Substitutions in a nanobody designed against a Burkholderiaceae DUF4279 protein

The starting design was a 124-residue nanobody (VHH), modelled against a DUF4279 domain-containing protein from Burkholderiaceae, or possibly one domain of it. All structures and outcomes here are model predictions, and experiments might show different effects on binding.

Target: MGRLRKTMASIRIIGDDLHPDEITSLLRCTPTESQSKGDELVGKRDGRSRIAAFGRWSLKAPAQEPGNLDAQVAWLLTATTSDLDAWQSIAARYKVDLFCGLFMDQWNDGESISAASLLALGSRHIQLDLDIYGAAIGEPEGSSTISNVRL

Starting nanobody: QVQLQESGGGLVQAGGSLRLSCAASGRTSSLYIMGWFRQAPGKEREFVAAVLWSYPLTYYADSVKGRFTISRDNAKNTVFLQMNSLKPEDTAVYYCAGSSSRNEDDFFYDPDYWGKGTQVTVSS

The predicted pose of the binder on its target:
């Protein structure tokens, strides 16, 4: 089994009335992206503003090309607190996940995540959410696989 | 493909209650989030409430929080909206919506699936 072309990984903490500053304080980590319900947001695809419908705190690891989820987990957990009680208190109130973009290069592809990484995620109550992108099948011209998922 | 069918709309006096249902059919195993939007005549469609399909996380517009409750029955592929303490400003066509994207922004911005809508009319 080969490596995926690319992996992206983010810790997300989501709740209707989540306040990102509380999460920043508990995790001792400034997020890559955050929003509170009611914030004005500018859409990345169309540039239009809209009002945030929910709260989110998100920390994005550097993308890995070729894929390497274990490296991304290590980066994320080093960047955030090792205080498991803090993680438990967050998970008791909010959805906590590792949001993984998995980018295939061919019709049959895969990636490994180590037992150590799974244990570290599990001990922090972090759910694994996989968003899997197949290899592009269609008209050629340039970056077929990447262009289908780079929005 | 997923098809959504609303039911339960109608006419009710202010202060009353209604319960809307939305049944999903087709490739329902792909659903991540379902919920409700509404559109009053001459106004833009607005978000009302949503729930994740496999996690007990709910979202509410501030205008309905405390009065409306969203719930789901995964065995029946159905989402419900219990609307209490109804006001004339709740009058609208209510649309069930859903998305398979695990990025919630996609649901709130551009849901994958829509129902045909059901009319709710609240008289004063």
């Amino acid at each position: 089994m080969g490596r995926l072309r690319k992996t992206m990984a983010s810790i997300r903490i989501i709740g209707d009335d989540l306040h990102p500053d509380e999460i920043t304080s508990l995790l001792r980590c400034t997020p890559t992206e955050s929003q509170s319900k009611g914030d004005e947001l500018v859409g990345k695809r169309d540039g239009r503003s809209r009002i945030a419908a929910f709260g989110r705190w998100s920390l994005k690891a550097p993308a890995q090309e070729p894929g390497n989820l274990d490296a991304q987990v290590a980066w994320l957990l080093t960047a955030t607190t090792s205080d498991l009680d803090a993680w438990q208190s967050i998970a008791a109130r909010y959805k906590v996940d590792l949001f993984c973009g998995l980018f295939m290069d061919q019709w049959n592809d895969g990636e490994s995540i180590s037992a150590a990484s799974l244990l570290a995620l599990g001990s922090r109550h972090i759910q694994l959410d996989l968003d899997i992108y197949g290899a592009a099948i269609g008209e050629p011209e340039g970056s077929s696989t990447i262009s289908n998922v780079r929005l | 493909q997923v098809q959504l069918q609303e039911s339960g709309g109608g006419l009710v006096q202010a202060g009353g209650s209604l319960r809307l249902s939305c049944a999903a059919s087709g490739r329902t195993s792909s659903l991540y989030i379902m919920g409700w939007f509404r559109q009053a005549p001459g106004k833009e469609r607005e978000f009302v409430a949503a729930v994740l399909w496999s996690y007990p996380l709910t979202y509410y517009a501030d205008s309905v929080k405390g009065r409306f409750t969203i719930s789901r029955d995964n065995a029946k592929n159905t989402v419900f909206l219990q609307m209490n303490s109804l006001k004339p400003e709740d009058t609208a066509v209510y649309y069930c919506a859903g998305s398979s994207s695990r990025n919630e922004d996609d649901f709130f911005y551009d849901p994958d699936y829509w129902g045909k809508g059901t009319q709710v009319t609240v008289s004063s």

Numbering is sequential along each chain and follows no antibody scheme. In CDR2, Leu52, Tyr55 and Leu57 rested against target Lys95, and Tyr59 against target Ile14 and Phe54. Framework Asp62 paired with target Lys37, and Lys65 with target Asp16 and Asp17. In CDR3, Arg102, Glu104 and Asp105 formed salt bridges with target Asp129, Arg12 and Arg56, respectively, while Phe108 lay on target Ala53 and Phe54. Each design was made from, and compared with, the best so far, called the template. Substitutions always refer to the nanobody.

1. N103R/E104D gave stronger predicted binding and became the template. Asn103 had only grazed the target, whereas Arg103 lay against target Phe99. Glu104 had paired with target Arg12, and the shorter Asp104 bridged both Arg12 and Arg56, also touching target Ile14 and Phe54. A carboxylate shared between two arginines and a long side chain over an aromatic ring could each have helped.

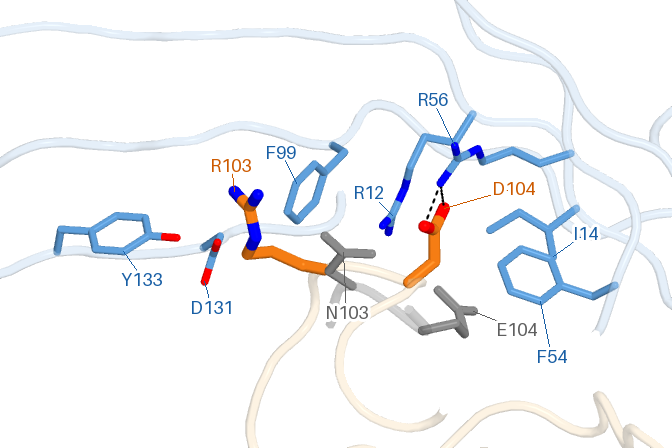
N103R/E104D near target Arg12, Phe54, Arg56 and Phe99, with old side chains gray, new ones orange and target residues blue. The close-ups each come from a single predicted structure, whose polar contacts are dashed; the description keeps to bonds found in a majority of the models.

2. R103H/Y109W ranked worse. His103 kept the contact with target Phe99 and added hydrogen bonds to target Tyr133 and the Arg150 backbone. Trp109 extended the tyrosine's contact with target Arg50 to Leu41 and Gly43. Elsewhere, nanobody Asp106 gained a salt bridge to target Arg150, and Lys65 lost one to target Asp17. The mostly added contacts did not explain the decline.

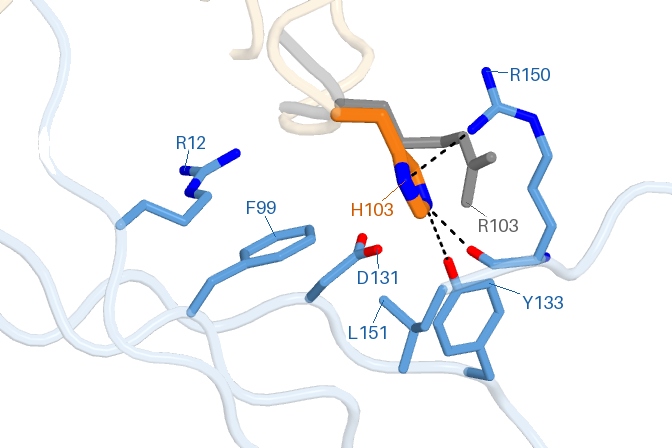
R103H near target Phe99, Tyr133 and Arg150.

3. With R102Y/R103W, the modelled interaction got much weaker, and the nanobody could not be placed reliably. Arg102 had paired with target Asp129 and hydrogen-bonded through its backbone to target Arg12, and both arginines had touched target Phe99. Two bulky, neutral rings probably suited this partly acidic strand surface poorly.

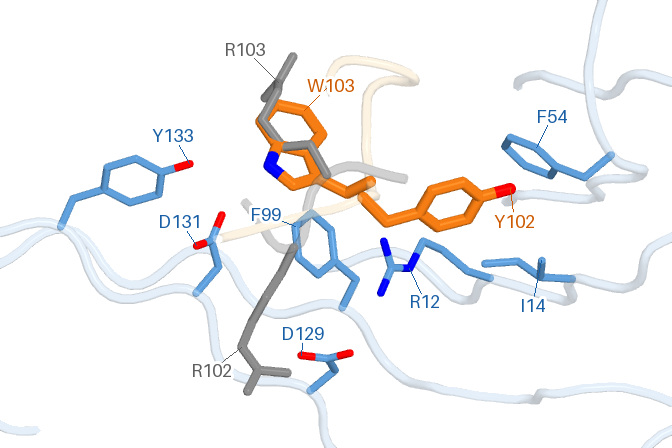
R102Y/R103W laid onto the template's pose, near target Arg12, Phe99, Asp129 and Asp131.

4. D104Q/F108I was expected to be a far weaker binder, with no dependable pose. Glutamine lacked the charge that had paired Asp104 with target Arg12 and Arg56, and isoleucine lacked the flat ring that had covered target Ala53 and Phe54. Either loss could have been responsible.

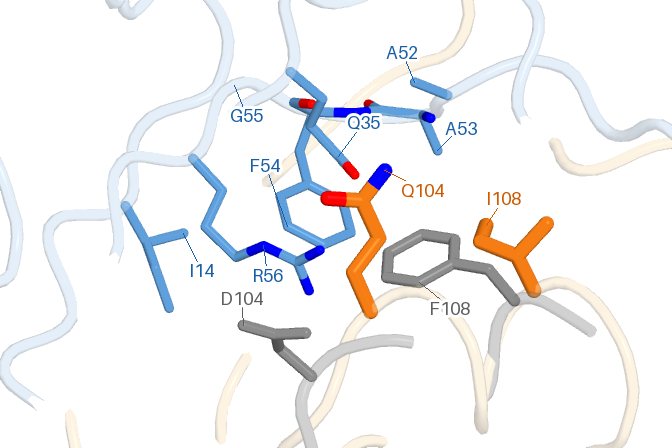
D104Q/F108I laid onto the template's pose, near target Ala53, Phe54 and Arg56.

5. L57F/D104S ranked far worse and left the binding mode uncertain. Serine could not supply the two salt bridges of Asp104. Phenylalanine may also have been too large where Leu57 had fitted against target Ile14 and Lys95.

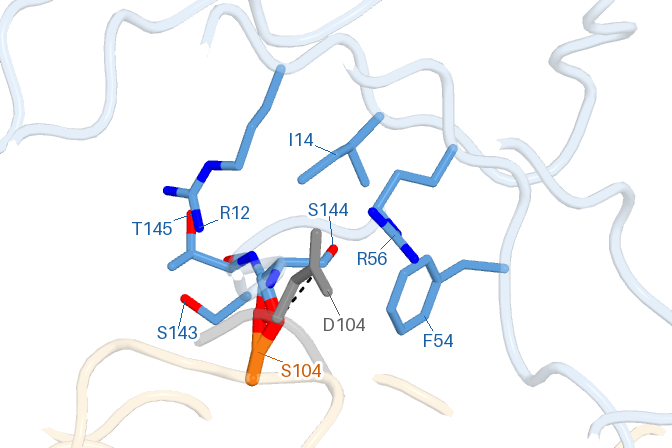
D104S near target Arg12, Ile14, Phe54 and Arg56.

6. For D104N/F108L, predicted binding was much weaker, again without a reliable pose. Asparagine retained the size of aspartate but not its charge, and leucine retained the hydrophobicity of phenylalanine but not its ring. These similarities were not enough, at least in combination, beside target Arg12, Arg56 and Phe54.

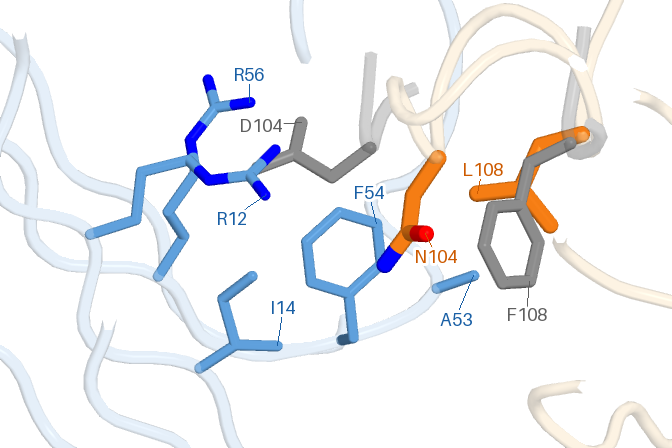
D104N/F108L laid onto the template's pose, near target Arg12, Ala53, Phe54 and Arg56.

7. R102L/D104N also ranked far worse, with no trustworthy placement. It removed the charged partners of target Asp129, Arg12 and Arg56 at these positions while leaving Phe108 intact, which suggested that the ring could not make up for them.

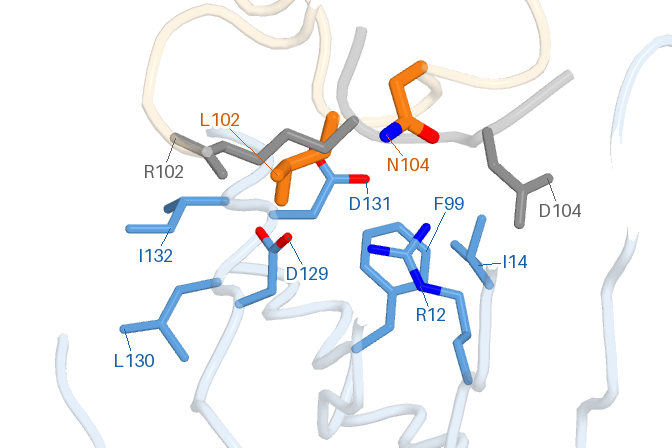
R102L/D104N laid onto the template's pose, near target Arg12, Phe99 and Asp129.

8. Y55P/R103Y made the modelled interaction far weaker, and no clear pose emerged. Proline removed the ring that had lain against target Lys95 and may have distorted CDR2. Tyrosine put a rigid, neutral side chain where the flexible Arg103 had met target Phe99.

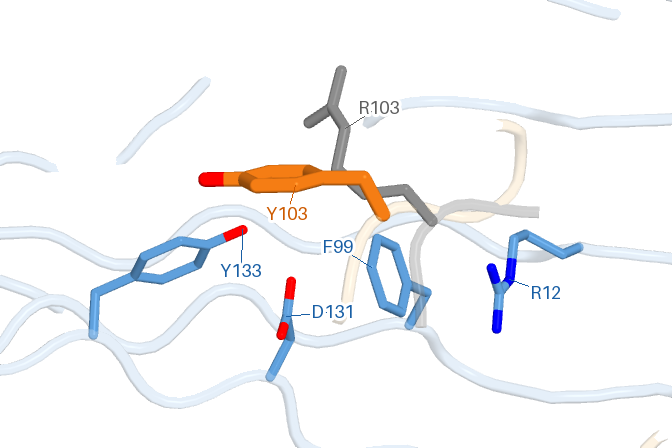
R103Y laid onto the template's pose, near target Phe99, Asp131 and Tyr133.

9. Y32W/F108Q was expected to bind much more weakly and could not be positioned with confidence. Tyr32 in CDR1 had only brushed target Arg12, Lys95 and Asp129, but tryptophan may have crowded that space. Polar glutamine was probably a poor replacement for the ring on target Ala53 and Phe54.

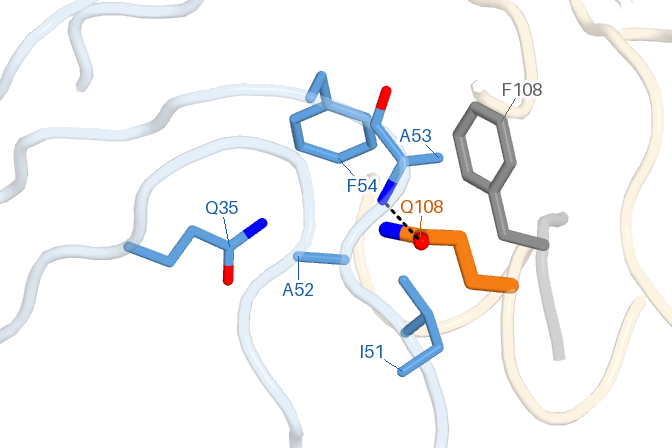
F108Q near target Ala52, Ala53 and Phe54.

10. L57V/R103N ranked far worse. Unlike Leu57, which had rested on target Ile14 and Lys95, Val57 made only glancing contact with Lys95. The restored Asn103 scarcely reached target Phe99, and neighbouring Asp104 lost its salt bridge to target Arg56. New contacts from Tyr32 to target Lys95 and from Tyr55 to target Gln127 evidently did not compensate.

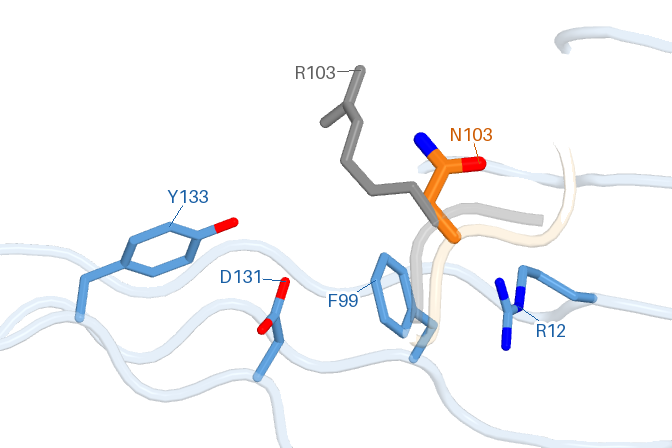
R103N near target Arg12, Phe99, Asp131 and Tyr133.

11. With Y59R/R102K, predicted binding was far weaker and the pose unresolved. Arg59 introduced a charge where tyrosine had covered the hydrophobic target residues Ile14 and Phe54. Lys102 kept the positive charge but lacked the flat guanidinium group, which may have mattered beside target Phe99 and Asp129.

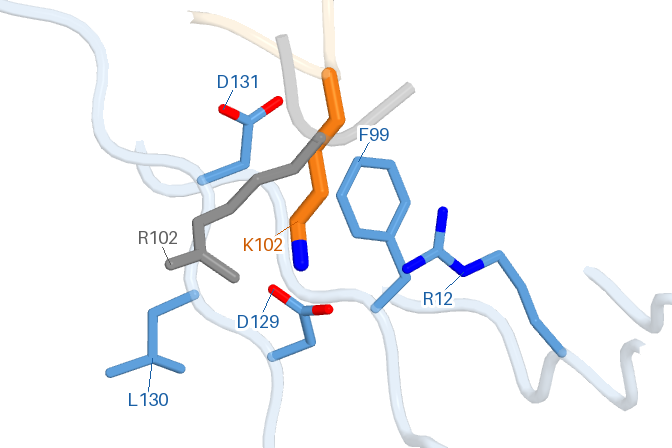
R102K laid onto the template's pose, near target Arg12, Phe99 and Asp129.

12. S54R/Y59F ranked better, and both substitutions were carried forward. Nanobody position 54 made no lasting target contact as serine or arginine. Phe59 stayed on target Phe54 and exchanged the tyrosine's contact with target Ile14 for Gly15 and Asp16. Dropping the hydroxyl may have let the ring settle against this stretch, although an indirect effect of nanobody Arg54 could not be excluded.

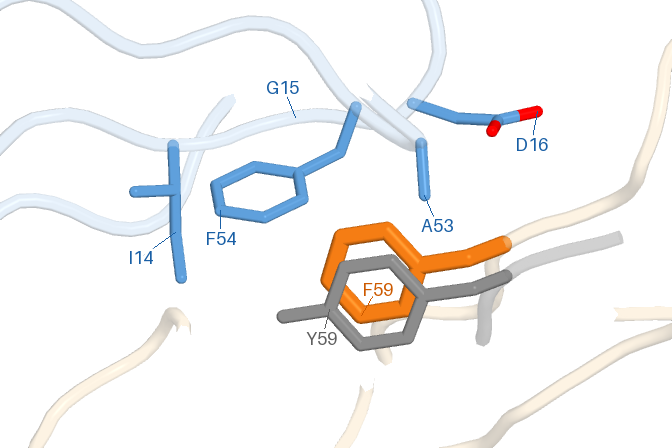
Y59F near target Ile14, Gly15, Asp16 and Phe54.

13. I33L/L57V strengthened the modelled interaction and became the template. Neither residue at position 33 touched the target consistently. Leu57 had by now been resting on target Ile14, whereas Val57 lay against target Lys95. Phe59 regained target Ile14, and Tyr32 hydrogen-bonded to target Arg12 and Lys95, although Arg102 lost its salt bridge to target Asp129. The loops seemed to have resettled slightly. Valine's acceptability here pointed to R103N as the liability in design 10, though the templates differed.

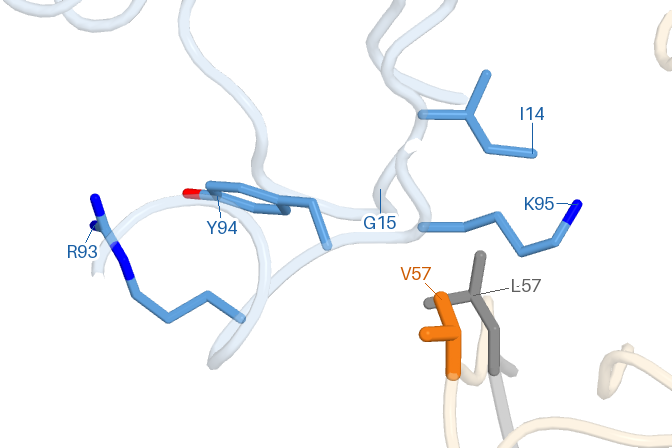
L57V near target Ile14, Tyr94 and Lys95.

14. F59S/D105G was expected to be a much weaker binder, and its pose shifted. Ser59 still touched target Phe54 and hydrogen-bonded to the target Ala53 backbone, but gave up the ring's contacts with target Ile14, Gly15 and Asp16. Gly105 lost the aspartate's salt bridge to target Arg56. The small side chains probably left both sites underfilled.

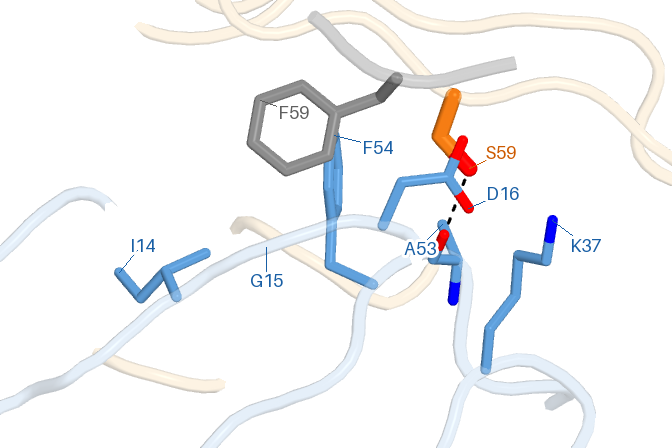
F59S near target Ile14, Asp16, Ala53 and Phe54.

15. V57Y/F59E ranked far worse, with no credible pose. Glutamate placed a negative charge beside target Asp16, on the largely nonpolar patch that Phe59 had covered. Tyrosine may have been too bulky for the site of Val57 against target Lys95.

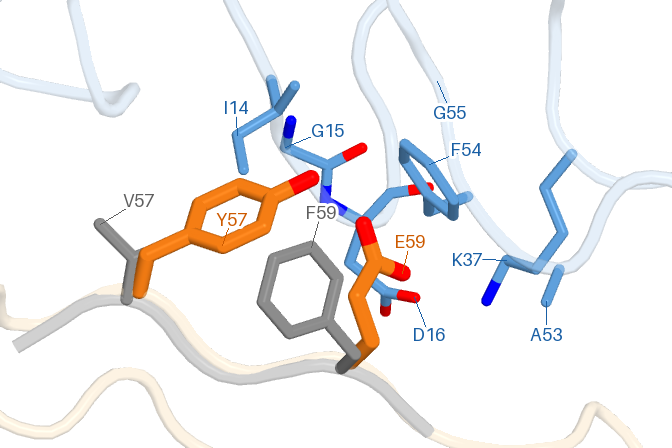
V57Y/F59E laid onto the template's pose, near target Ile14, Asp16 and Phe54.

16. D104L/Y109F gave much weaker predicted binding. Leu104 kept the contacts with target Ile14 and Phe54 but lost both salt bridges, to target Arg12 and Arg56. Phe109 stayed against target Arg50 without the tyrosine's hydrogen bond to the target Ile51 backbone. Nonpolar contact thus appeared insufficient to replace these polar interactions.

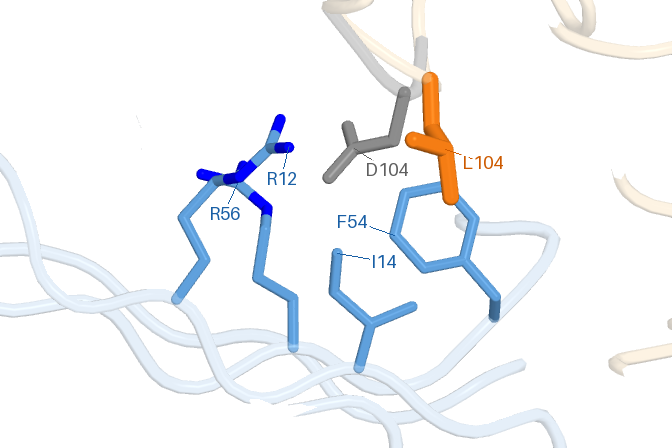
D104L near target Arg12, Ile14, Phe54 and Arg56.

17. For Y55T/F108H, the modelled interaction got far weaker. Thr55 lost the tyrosine's contact with target Lys95 and its hydrogen bond to target Gln127. His108 hydrogen-bonded to the target Ala53 backbone but left target Phe54 for Arg50 and Ala52. Both Tyr32 and Asp104 lost their bonds to target Arg12. The Arg102 salt bridge to target Asp129 returned, as in designs 14 and 16, so that pair alone seemed a poor guide to ranking.

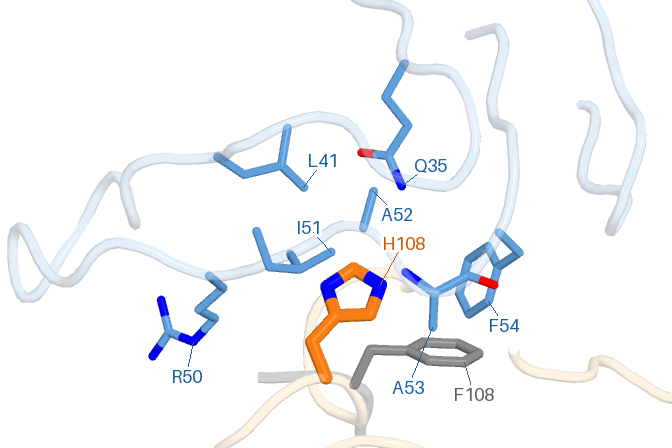
F108H, with the template laid onto the new pose, near target Arg50, Ala52, Ala53 and Phe54.

Design 13 was the best overall, carrying I33L/S54R/L57V/Y59F/N103R/E104D. It ranked far better than the starting design, and its interface was predicted with confidence.

Final nanobody: QVQLQESGGGLVQAGGSLRLSCAASGRTSSLYLMGWFRQAPGKEREFVAAVLWRYPVTFYADSVKGRFTISRDNAKNTVFLQMNSLKPEDTAVYYCAGSSSRRDDDFFYDPDYWGKGTQVTVSS

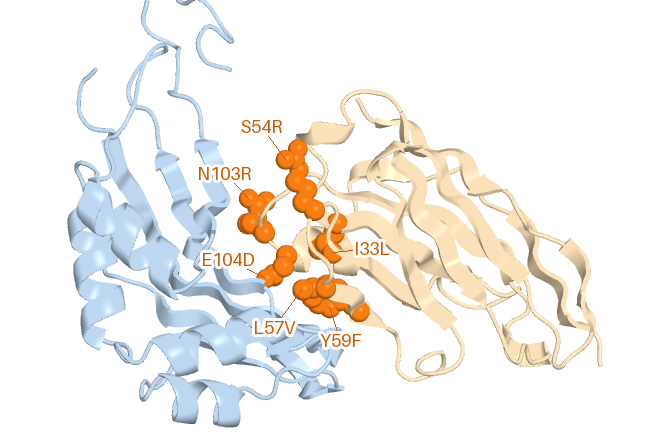
The final complex, with the target pale blue, the nanobody pale orange and side chains differing from the start as orange spheres.

Because substitutions came in pairs, the preferences of individual positions remained inferences. In CDR3, the predictions favored a short acid at 104 between target Arg12 and Arg56, supported by Asp105. They favored arginines at 102 and 103 over target Phe99, with Arg103 in the final design also reaching target Asp131 and Tyr133. Phe108 suited target Ala53 and Phe54, and Tyr109 suited target Arg50 and the Ile51 backbone.

Outside CDR3, they favored phenylalanine at 59 against target Ile14 and Phe54, a modest aliphatic residue at 57, and Tyr32 and Tyr55 around target Lys95. Leu52 and the framework salt bridges to target Lys37 and Asp16 were retained but never varied. The changes to avoid, on these predictions, were neutralizing position 104, replacing either CDR3 arginine, removing the aromatic side chain of Tyr55 or Phe108, adding a ring at 57, and putting a small or charged residue at 59.